# Nanobody mutations against 7-carboxy-7-deazaguanine synthase

The target was 7-carboxy-7-deazaguanine synthase from Nitrososphaerota, possibly just one domain of it.

Target sequence: MAKYVQSLKIPTYLESACFDSNKFKYVLPFIDFVKIELKTVDSDFVDSKHYPNLIENALDCLRHSITSKKITYIKIVVSSKTKEEPFKKLLSAIFKVASKEDLAGFIIQPTYGISEPSLENLLNLYDIVYPYYKNVRIIPQLQKLMGAR

Starting nanobody, numbered sequentially along the chain: QVQLQESGGGLVQAGGSLRLSCAASGGSSDPPAKAWFRQAPGKAREFAAGIIADGELTDYEDSVKGRFTISRDNAKNTMYLQMNSLKPEDTAVYYCAASWYLDLDDLKPEEYLRYWGKGTQVTVSS

Structure prediction before any mutation:
């Protein structure tokens, strides 16, 4: 008992869009919490020629995180150009790989600074996710403009 | 309450070697990401070397490649920087840093590294 109380484990977190799925798989054994970033085909930051490989890599990382029993979150980055039909297609692909019991959360994250979506756009996308998965949240991420401390 | 403590700095002649150590205390797990940064007088702090997981995934700033070797001893909760063929431009305060959070894509290591040591001075005389 005393040894356990003195030996506090600090949880580890991994965030990745899985551009390099081999690197993801290499570090995964050391990770407790995983956030898989997925993008729709109409994302401002996605080359359409590379999208099929990107999405296949991201879904493979999602599958690997789940089979490795990691606490797994989905994050979808959205912009003012994110359309409902590509977004629904992405959701369908996600839920072919994962059941709702496999996920710890589902995050809609708006882009910052460029092509920022309106609140109305975000709420519409939220409403599209909710029937699939009720633990959906809109979480903006502030740019980190200060150095590491 | 993880704390990092650097040691092994000092004064050395150009062409010489030093081995820096970074010991971690206050935690039971080994952070998956560790790095050395350095800050020369009047300059911004910059990445020097990084190590992830069990030590097989390493990265180095171009000016130190082939001269510096980062390693870790997970049993001792200690990270090392072996610095060979030292040059006067390697003169800086060297900081170790660590994180239990990794972003494998576009974030620079200094933006997600949460724990930093107080630094150790390395001075390379010509």
């Amino acid at each position: 008992m005393a040894k356990y109380v003195q030996s506090l484990k600090i949880p580890t977190y991994l965030e990745s869009a899985c551009f390099d799925s081999n690197k993801f798989k290499y570090v995964l054994p050391f990770i407790d919490f995983v956030k898989i970033e997925l993008k729709t085909v109409d994302s401002d930051f996605v080359d359409s020629k590379h999208y099929p490989n990107l999405i296949e890599n991201a879904l493979d990382c999602l599958r690997h995180s789940i089979t490795s029993k990691k606490i797994t979150y989905i994050k979808i980055v959205v912009s003012s150009k994110t359309k409902e039909e590509p977004f629904k297609k992405l959701l369908s692909a996600i839920f072919k790989v994962a059941s709702k019991e496999d996920l710890a959360g589902f995050i809609i994250q708006p882009t910052y600074g460029i092509s920022e979506p309106s609140l109305e756009n975000l709420l519409n996308l939220y409403d599209i996710v909710y029937p699939y998965y009720k633990n959906v949240r809109i979480i903006p991420q502030l740019q980190k403009l200060m150095g590491a401390r | 309450q993880v704390q990092l403590q650097e040691s092994g700095g000092g004064l050395v002649q150009a062409g010489g070697s030093l081995r820096l150590s970074c010991a971690a205390s206050g935690g039971s797990s080994d952070p998956p990401a560790k790095a050395w940064f350095r800050q020369a007088p009047g300059k911004a702090r910059e990445f020097a070397a990084g190590i992830i997981a069990d030590g097989e995934l390493t990265d180095y700033e171009d000016s130190v490649k082939g001269r510096f070797t980062i390693s870790r001893d997970n049993a001792k909760n200690t990270m090392y920087l072996q610095m060979n063929s030292l040059k006067p431009e390697d003169t800086a305060v060297y900081y170790c840093a660590a994180s239990w959070y990794l972003d494998l894509d576009d974030l620079k290591p200094e933006e997600y590294l949460r724990y930093w040591g107080k630094g150790t001075q390395v001075t390379v005389s010509s």

Every structure and effect here came from a prediction model, with nothing measured in the lab.

## The C-terminal end of CDR3

In step 1, E110G+L113P ranked far worse than the starting nanobody, which remained the reference. Neither CDR3 residue had touched the target consistently, yet the model could no longer place the variant reliably. Glycine loosens a backbone and proline restricts it, so the loop's shape may have suffered.

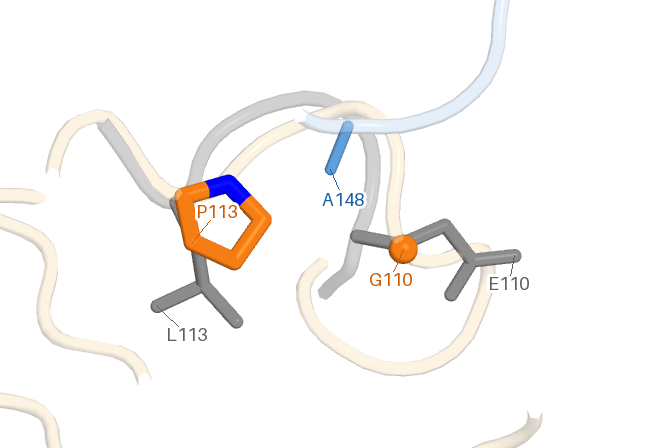
E110G+L113P overlaid on the reference pose near target A148, with old side chains in gray, new ones in orange and target residues in blue. Each close-up shows one of several predicted models, with close polar atoms joined by dashes; only those that persist from model to model count as bonds in the text.

Step 2, P109R+E110P, was computed to be unfavorable and was dropped. These positions also lacked lasting target contacts, so no lost interaction explained the uncertain docking. Shifting the proline by one place may have bent CDR3 differently.

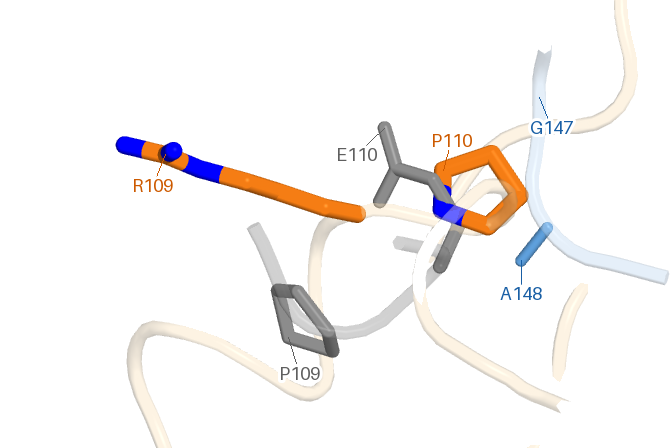
P109R+E110P overlaid on the reference pose beside target G147 and A148.

## CDR3 position 104 and the flanking loops

With S29G+P32A+L104E in step 3, predicted binding was much weaker. In CDR1, S29 had hydrogen-bonded to the backbone of target I10, and P32 had rested on target T12. L104 in CDR3 had nestled among target L14, S16, K23 and F24, where a strand meets a helix. The variant had no dependable pose, perhaps because a charge suited that largely greasy pocket poorly or because CDR1 had become more flexible.

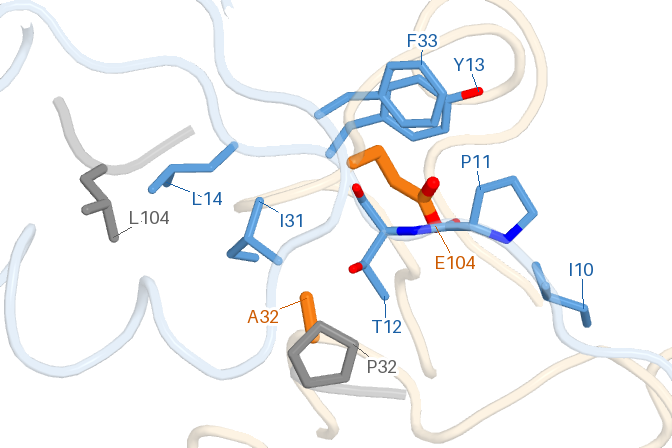
L104E and P32A overlaid on the reference pose, with target I10 through L14, I31 and F33.

Step 4 tried P32Y+L104D+L113Y, which also ranked far worse. Aspartate branches like leucine but is costly to strip of water, making it a doubtful partner for target L14 and F24. The bulky tyrosines, one replacing the proline against target T12, could also have contributed to the unresolved docking.

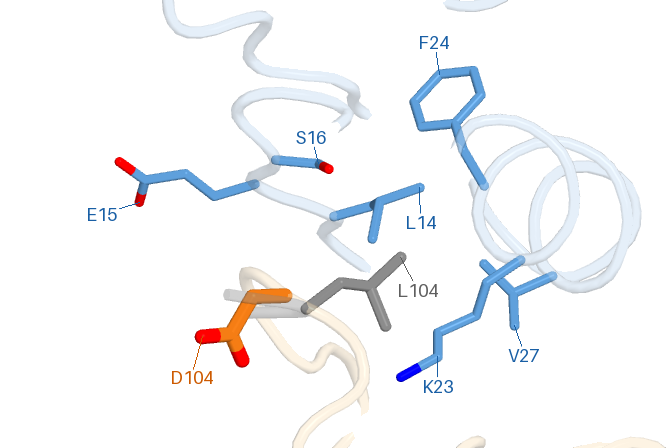
L104D overlaid on the reference pose among target L14, S16, K23, F24 and V27.

The model found S29F+L104D, in step 5, much less likely to bind. Phenylalanine removed the hydroxyl available to bond with target I10, and the pocket again received a carboxylate. No convincing complex emerged, and the recurrence of L104D made it a suspect without isolating it.

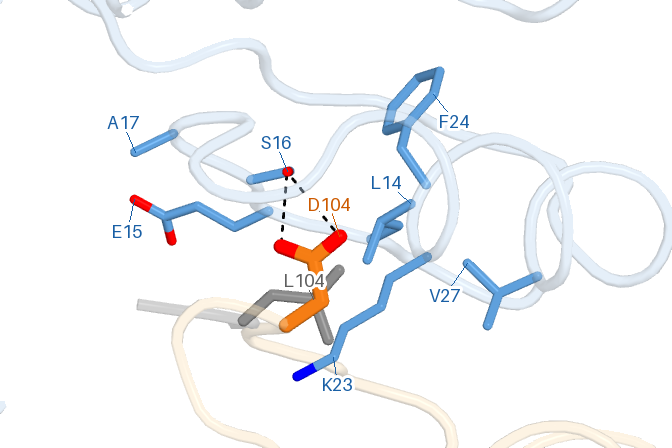
L104D with target L14 through A17, K23, F24 and V27.

Step 6, D54N+L102V+D105H, was computed to be strongly unfavorable. D54 in CDR2 had lain against target F30, while the L102 backbone in CDR3 had paired with target Y13 and E15. D105 had fitted against target S16, A17 and F19, hydrogen-bonding to the A17 backbone. A histidine ring might fit that loop poorly, but no trustworthy pose was available to confirm it.

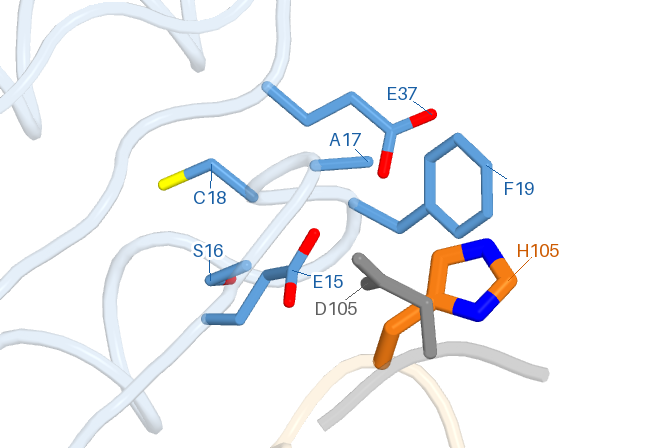
D105H beside target E15 through F19 and E37.

Predicted binding fell sharply with Y101N+L104Y in step 7. Y101 in CDR3 had leaned on target Y13 and hydrogen-bonded to target E15, a reach that asparagine lacks. Tyrosine may also have been too big for the leucine's pocket. The model did not settle on a placement.

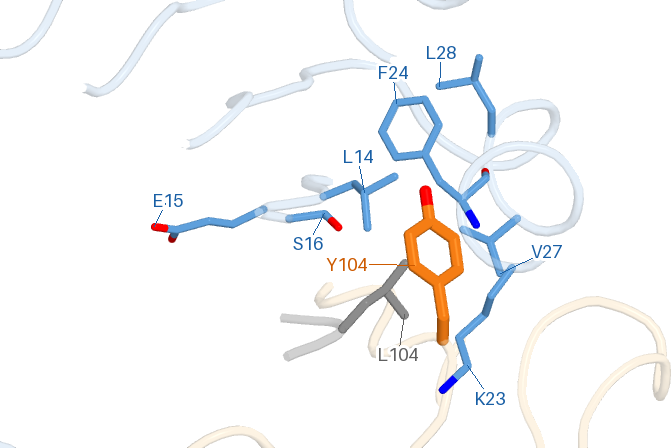
L104Y overlaid on the reference pose near target L14, K23, F24, V27 and L28.

In step 8, D54S+L57F+L104Q ranked far below the reference and left the docking uncertain. L57 in CDR2 had covered helix residues K23 and Y26 of the target, and D54 had touched target F30. Glutamine at 104 was neutral but still polar, so avoiding a charge in the pocket was not enough, at least alongside these CDR2 mutations.

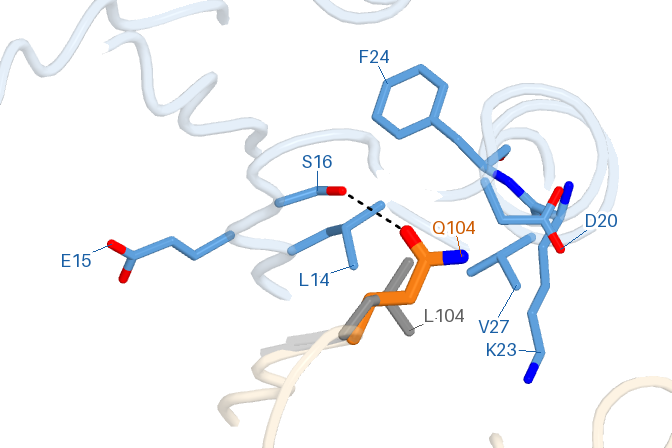
L104Q among target L14, S16, D20, K23, F24 and V27.

## CDR3 along the target's strand and adjoining loop

Step 9 brought S28Y+Y101R+D105Y, and predicted binding was weaker. S28 in CDR1 had hydrogen-bonded to the backbone of target L8 and K9. Arginine at 101 could in principle pair with target E15, but it gave up the ring against target Y13, while tyrosine at 105 added bulk by the A17 loop. Without a credible pose, these effects could not be separated.

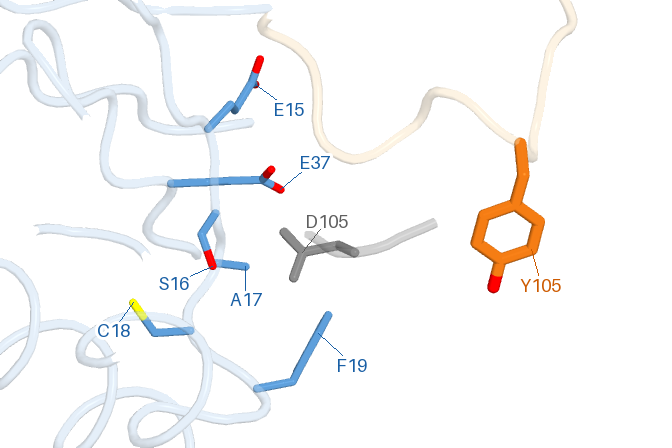
D105Y overlaid on the reference pose beside target E15 through F19 and E37.

Y101L+D103T, in step 10, was far less likely to bind, by the model, and could not be positioned with confidence. Threonine removed the negative charge that D103 had held near target E15, which should have been welcome. Leucine, however, could not reproduce the tyrosine's hydrogen bond to E15, and that loss may have outweighed any relief. The starting design was still the reference.

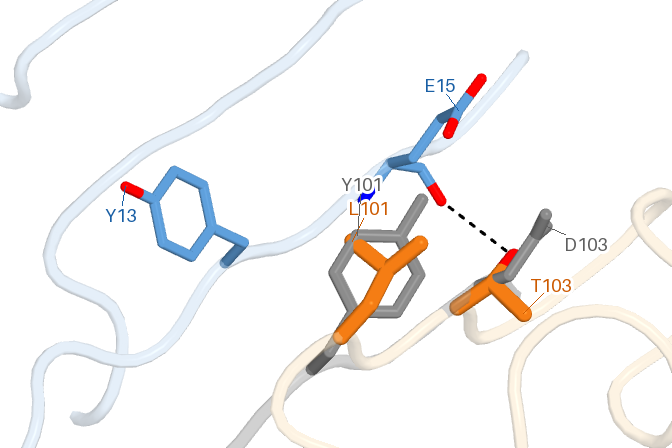
Y101L+D103T facing target Y13 and E15.

Step 11, W100F+D105E, ranked far better and became the reference. F100 kept the tryptophan's packing on target I10 and T12 and its backbone bond to target Y13, giving up only P11. The longer E105 added hydrogen bonds to target S16 and the backbone of C18 and F19, and no longer had a like charge close by in target E37. Either the smaller ring or the better-anchored carboxylate could have accounted for the gain.

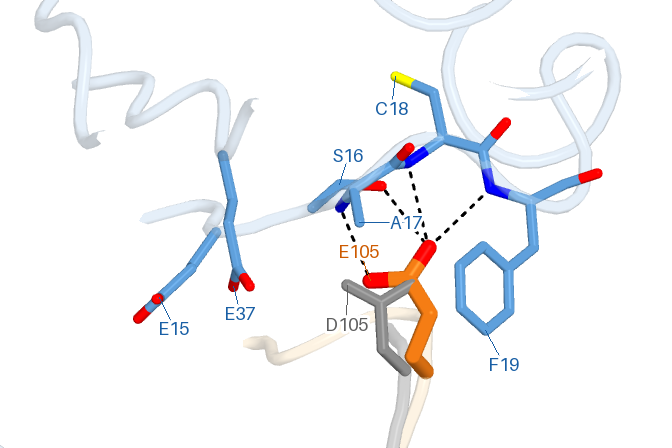
D105E with target E15 through F19 and E37.

In step 12, L102V+E105D left predicted binding about the same and was not kept. V102 preserved the backbone pairing with target Y13 and E15, and its side chain touched target L14 instead of V27. D105 lost the extra hydrogen bonds and again sat near target E37. This suggested that W100F had mattered more in step 11, unless valine was making up for the shorter acid.

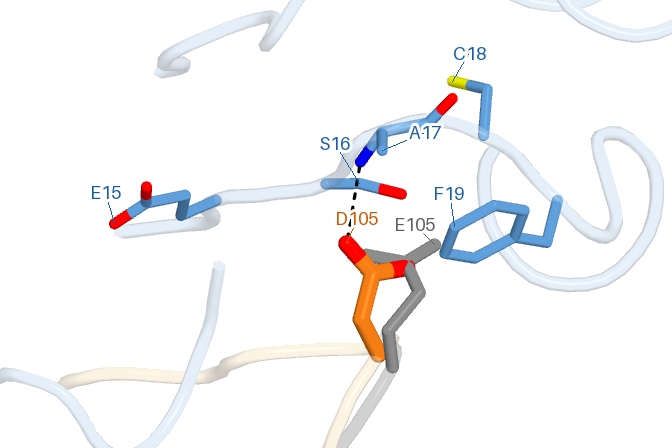
E105D beside target E15 through F19.

## The target's helix and the middle of CDR3

Step 13, A53M+L102N, was computed to be very unfavorable, with no reliable pose. A53 in CDR2 had tucked against target Y26 and F30, where methionine may have lacked room. Asparagine at 102 put a polar group where leucine had touched target V27, and it generally favors strand geometry less than leucine or valine.

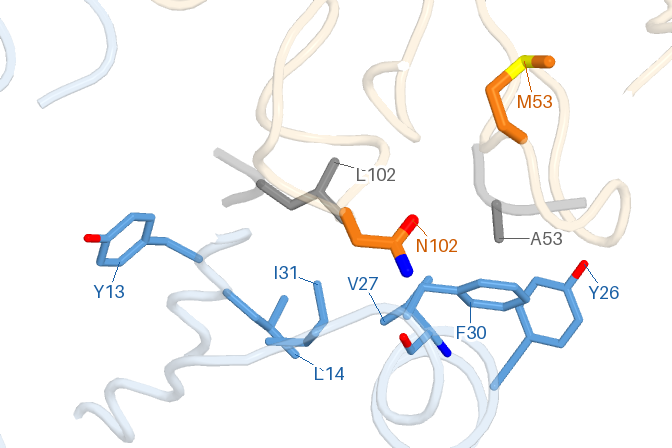
A53M+L102N overlaid on the reference pose near target Y13, L14, Y26, V27, F30 and I31.

With S99H+L104F in step 14, predicted binding was again much weaker and the docking unresolved. S99 in CDR3 had made no persistent target contact, whereas L104 had filled the space among target L14, S16, K23, F24 and V27. Phenylalanine kept the hydrophobic character, so the pocket may have been selective for shape too, although the histidine could have disturbed the loop.

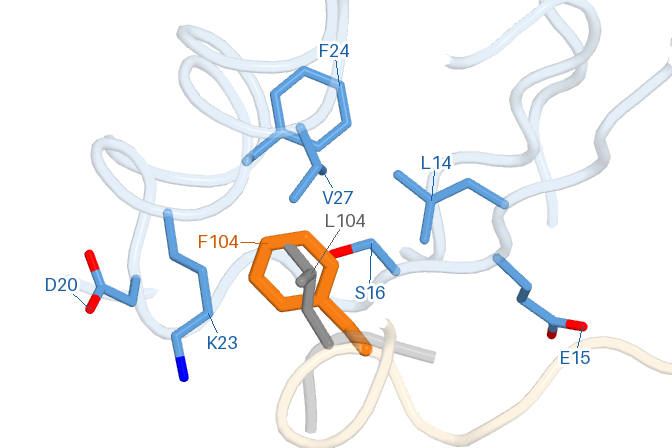
L104F among target L14, S16, D20, K23, F24 and V27.

Step 15 introduced D103N+L113M, which ranked better and became the new reference. D103 had placed its negative charge near target E15, while neutral N103 only grazed that residue. Position 113 stayed away from the target with either side chain. Reduced repulsion was the simplest explanation, though an indirect effect of methionine remained possible.

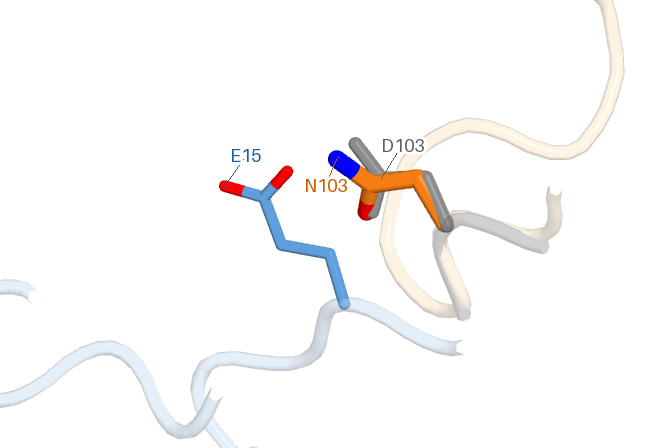
D103N next to target E15.

## The face of the target's strand and the CDR3 periphery

The model rated Y101M+L102S, in step 16, much less likely to bind and gave it no firm placement. Y101 had packed against target Y13 and E15 and hydrogen-bonded to the latter, while L102 in this reference lay on target L14. Methionine lacked both ring and hydroxyl, and serine offered little nonpolar surface, so the side-chain support for the backbone pairing was probably eroded.

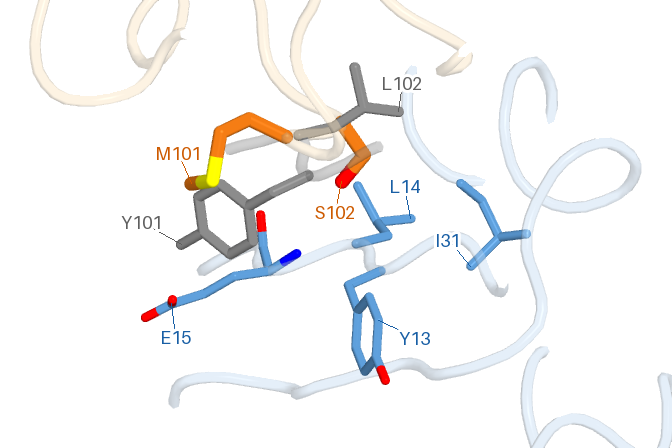
Y101M+L102S overlaid on the reference pose with target Y13, L14, E15 and I31.

Step 17, F100W+Y101V, ranked far worse and was discarded. W100 made the same contacts as phenylalanine, with target I10, T12 and Y13. V101 still touched target Y13 but lost both the packing and the hydrogen bond to E15, and binder L102 slipped off target L14. The contacts pointed to the missing tyrosine, though the return of tryptophan may also have cost something.

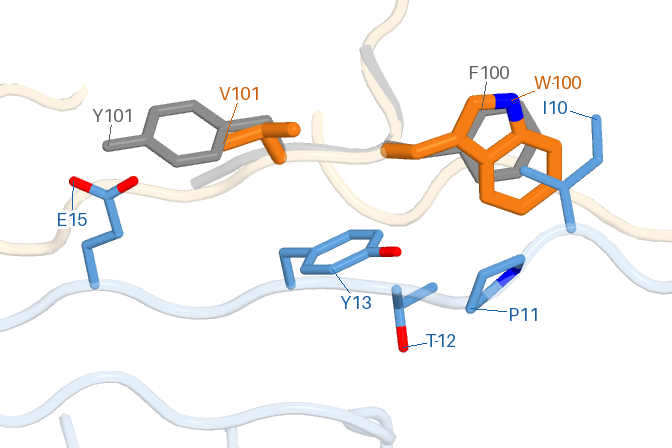
F100W+Y101V with target I10 through Y13 and E15.

In step 18, L102V+E105D+K108F gave stronger predicted binding and was adopted. V102 kept the backbone pairing and the contact with target L14, while D105 gave up hydrogen bonds and returned to the vicinity of target E37. Position 108 in CDR3 had no regular target contact before or after, but binder Y112 now reached target Q143, and F100 left target T12. Since the other two mutations had been neutral together in step 12, K108F may have helped by repositioning CDR3. That comparison was imperfect, because the reference had since gained D103N+L113M.

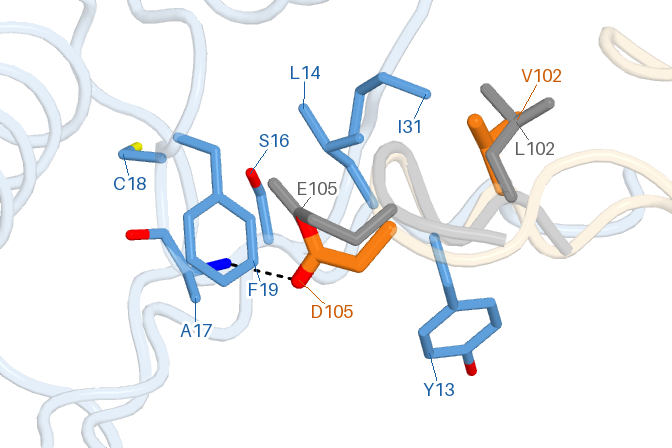
L102V and E105D with target Y13, L14, S16 through F19 and I31.

## The whole interface

The step 18 design was the best overall. It carried W100F+L102V+D103N+K108F+L113M, ranked far better than the start and had a confidently predicted interface.

Final nanobody: QVQLQESGGGLVQAGGSLRLSCAASGGSSDPPAKAWFRQAPGKAREFAAGIIADGELTDYEDSVKGRFTISRDNAKNTMYLQMNSLKPEDTAVYYCAASFYVNLDDLFPEEYMRYWGKGTQVTVSS

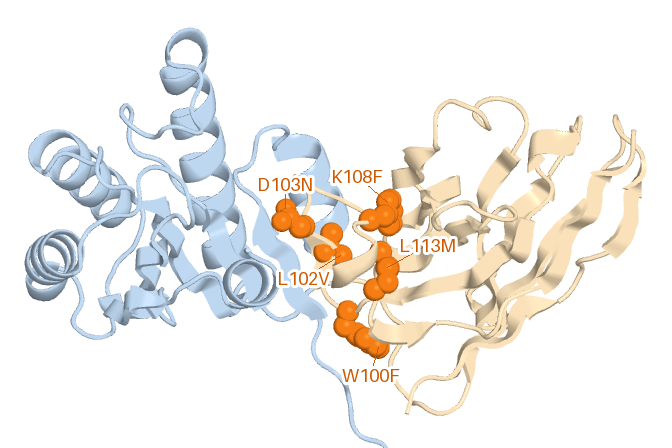
The final complex, with the target in pale blue, the nanobody in pale orange and side chains that differ from the start as orange spheres.

The predictions favored a CDR3 whose backbone at 100, 102 and 104 paired with the target's Y13–E15 strand. Because mutations always came in groups, the side-chain preferences were inferences. The best designs had phenylalanine at 100 against target I10, tyrosine at 101 spanning target Y13 and E15, and leucine or valine at 102 near target L14. Leucine at 104 filled the pocket by target L14 and F24. Neutral asparagine at 103 appeared to suit the neighboring target E15, and either aspartate or glutamate at 105 could engage the backbone of the target's A17 loop.

Around that core, the favored design kept S29 and P32 against target I10 and T12, and CDR2 residues 52–57 against target K23, Y26, V27 and F30, with a small alanine at 53. F108 and M113 accompanied gains without steady contacts of their own.

The predictions argued against replacing Y101, putting polar residues at 102, using charged, polar or aromatic residues at 104, or adding rings at 105. They also disfavored the glycine and proline changes at 109, 110 and 113, where the nanobody probably needed to keep its loop shape even without touching the target.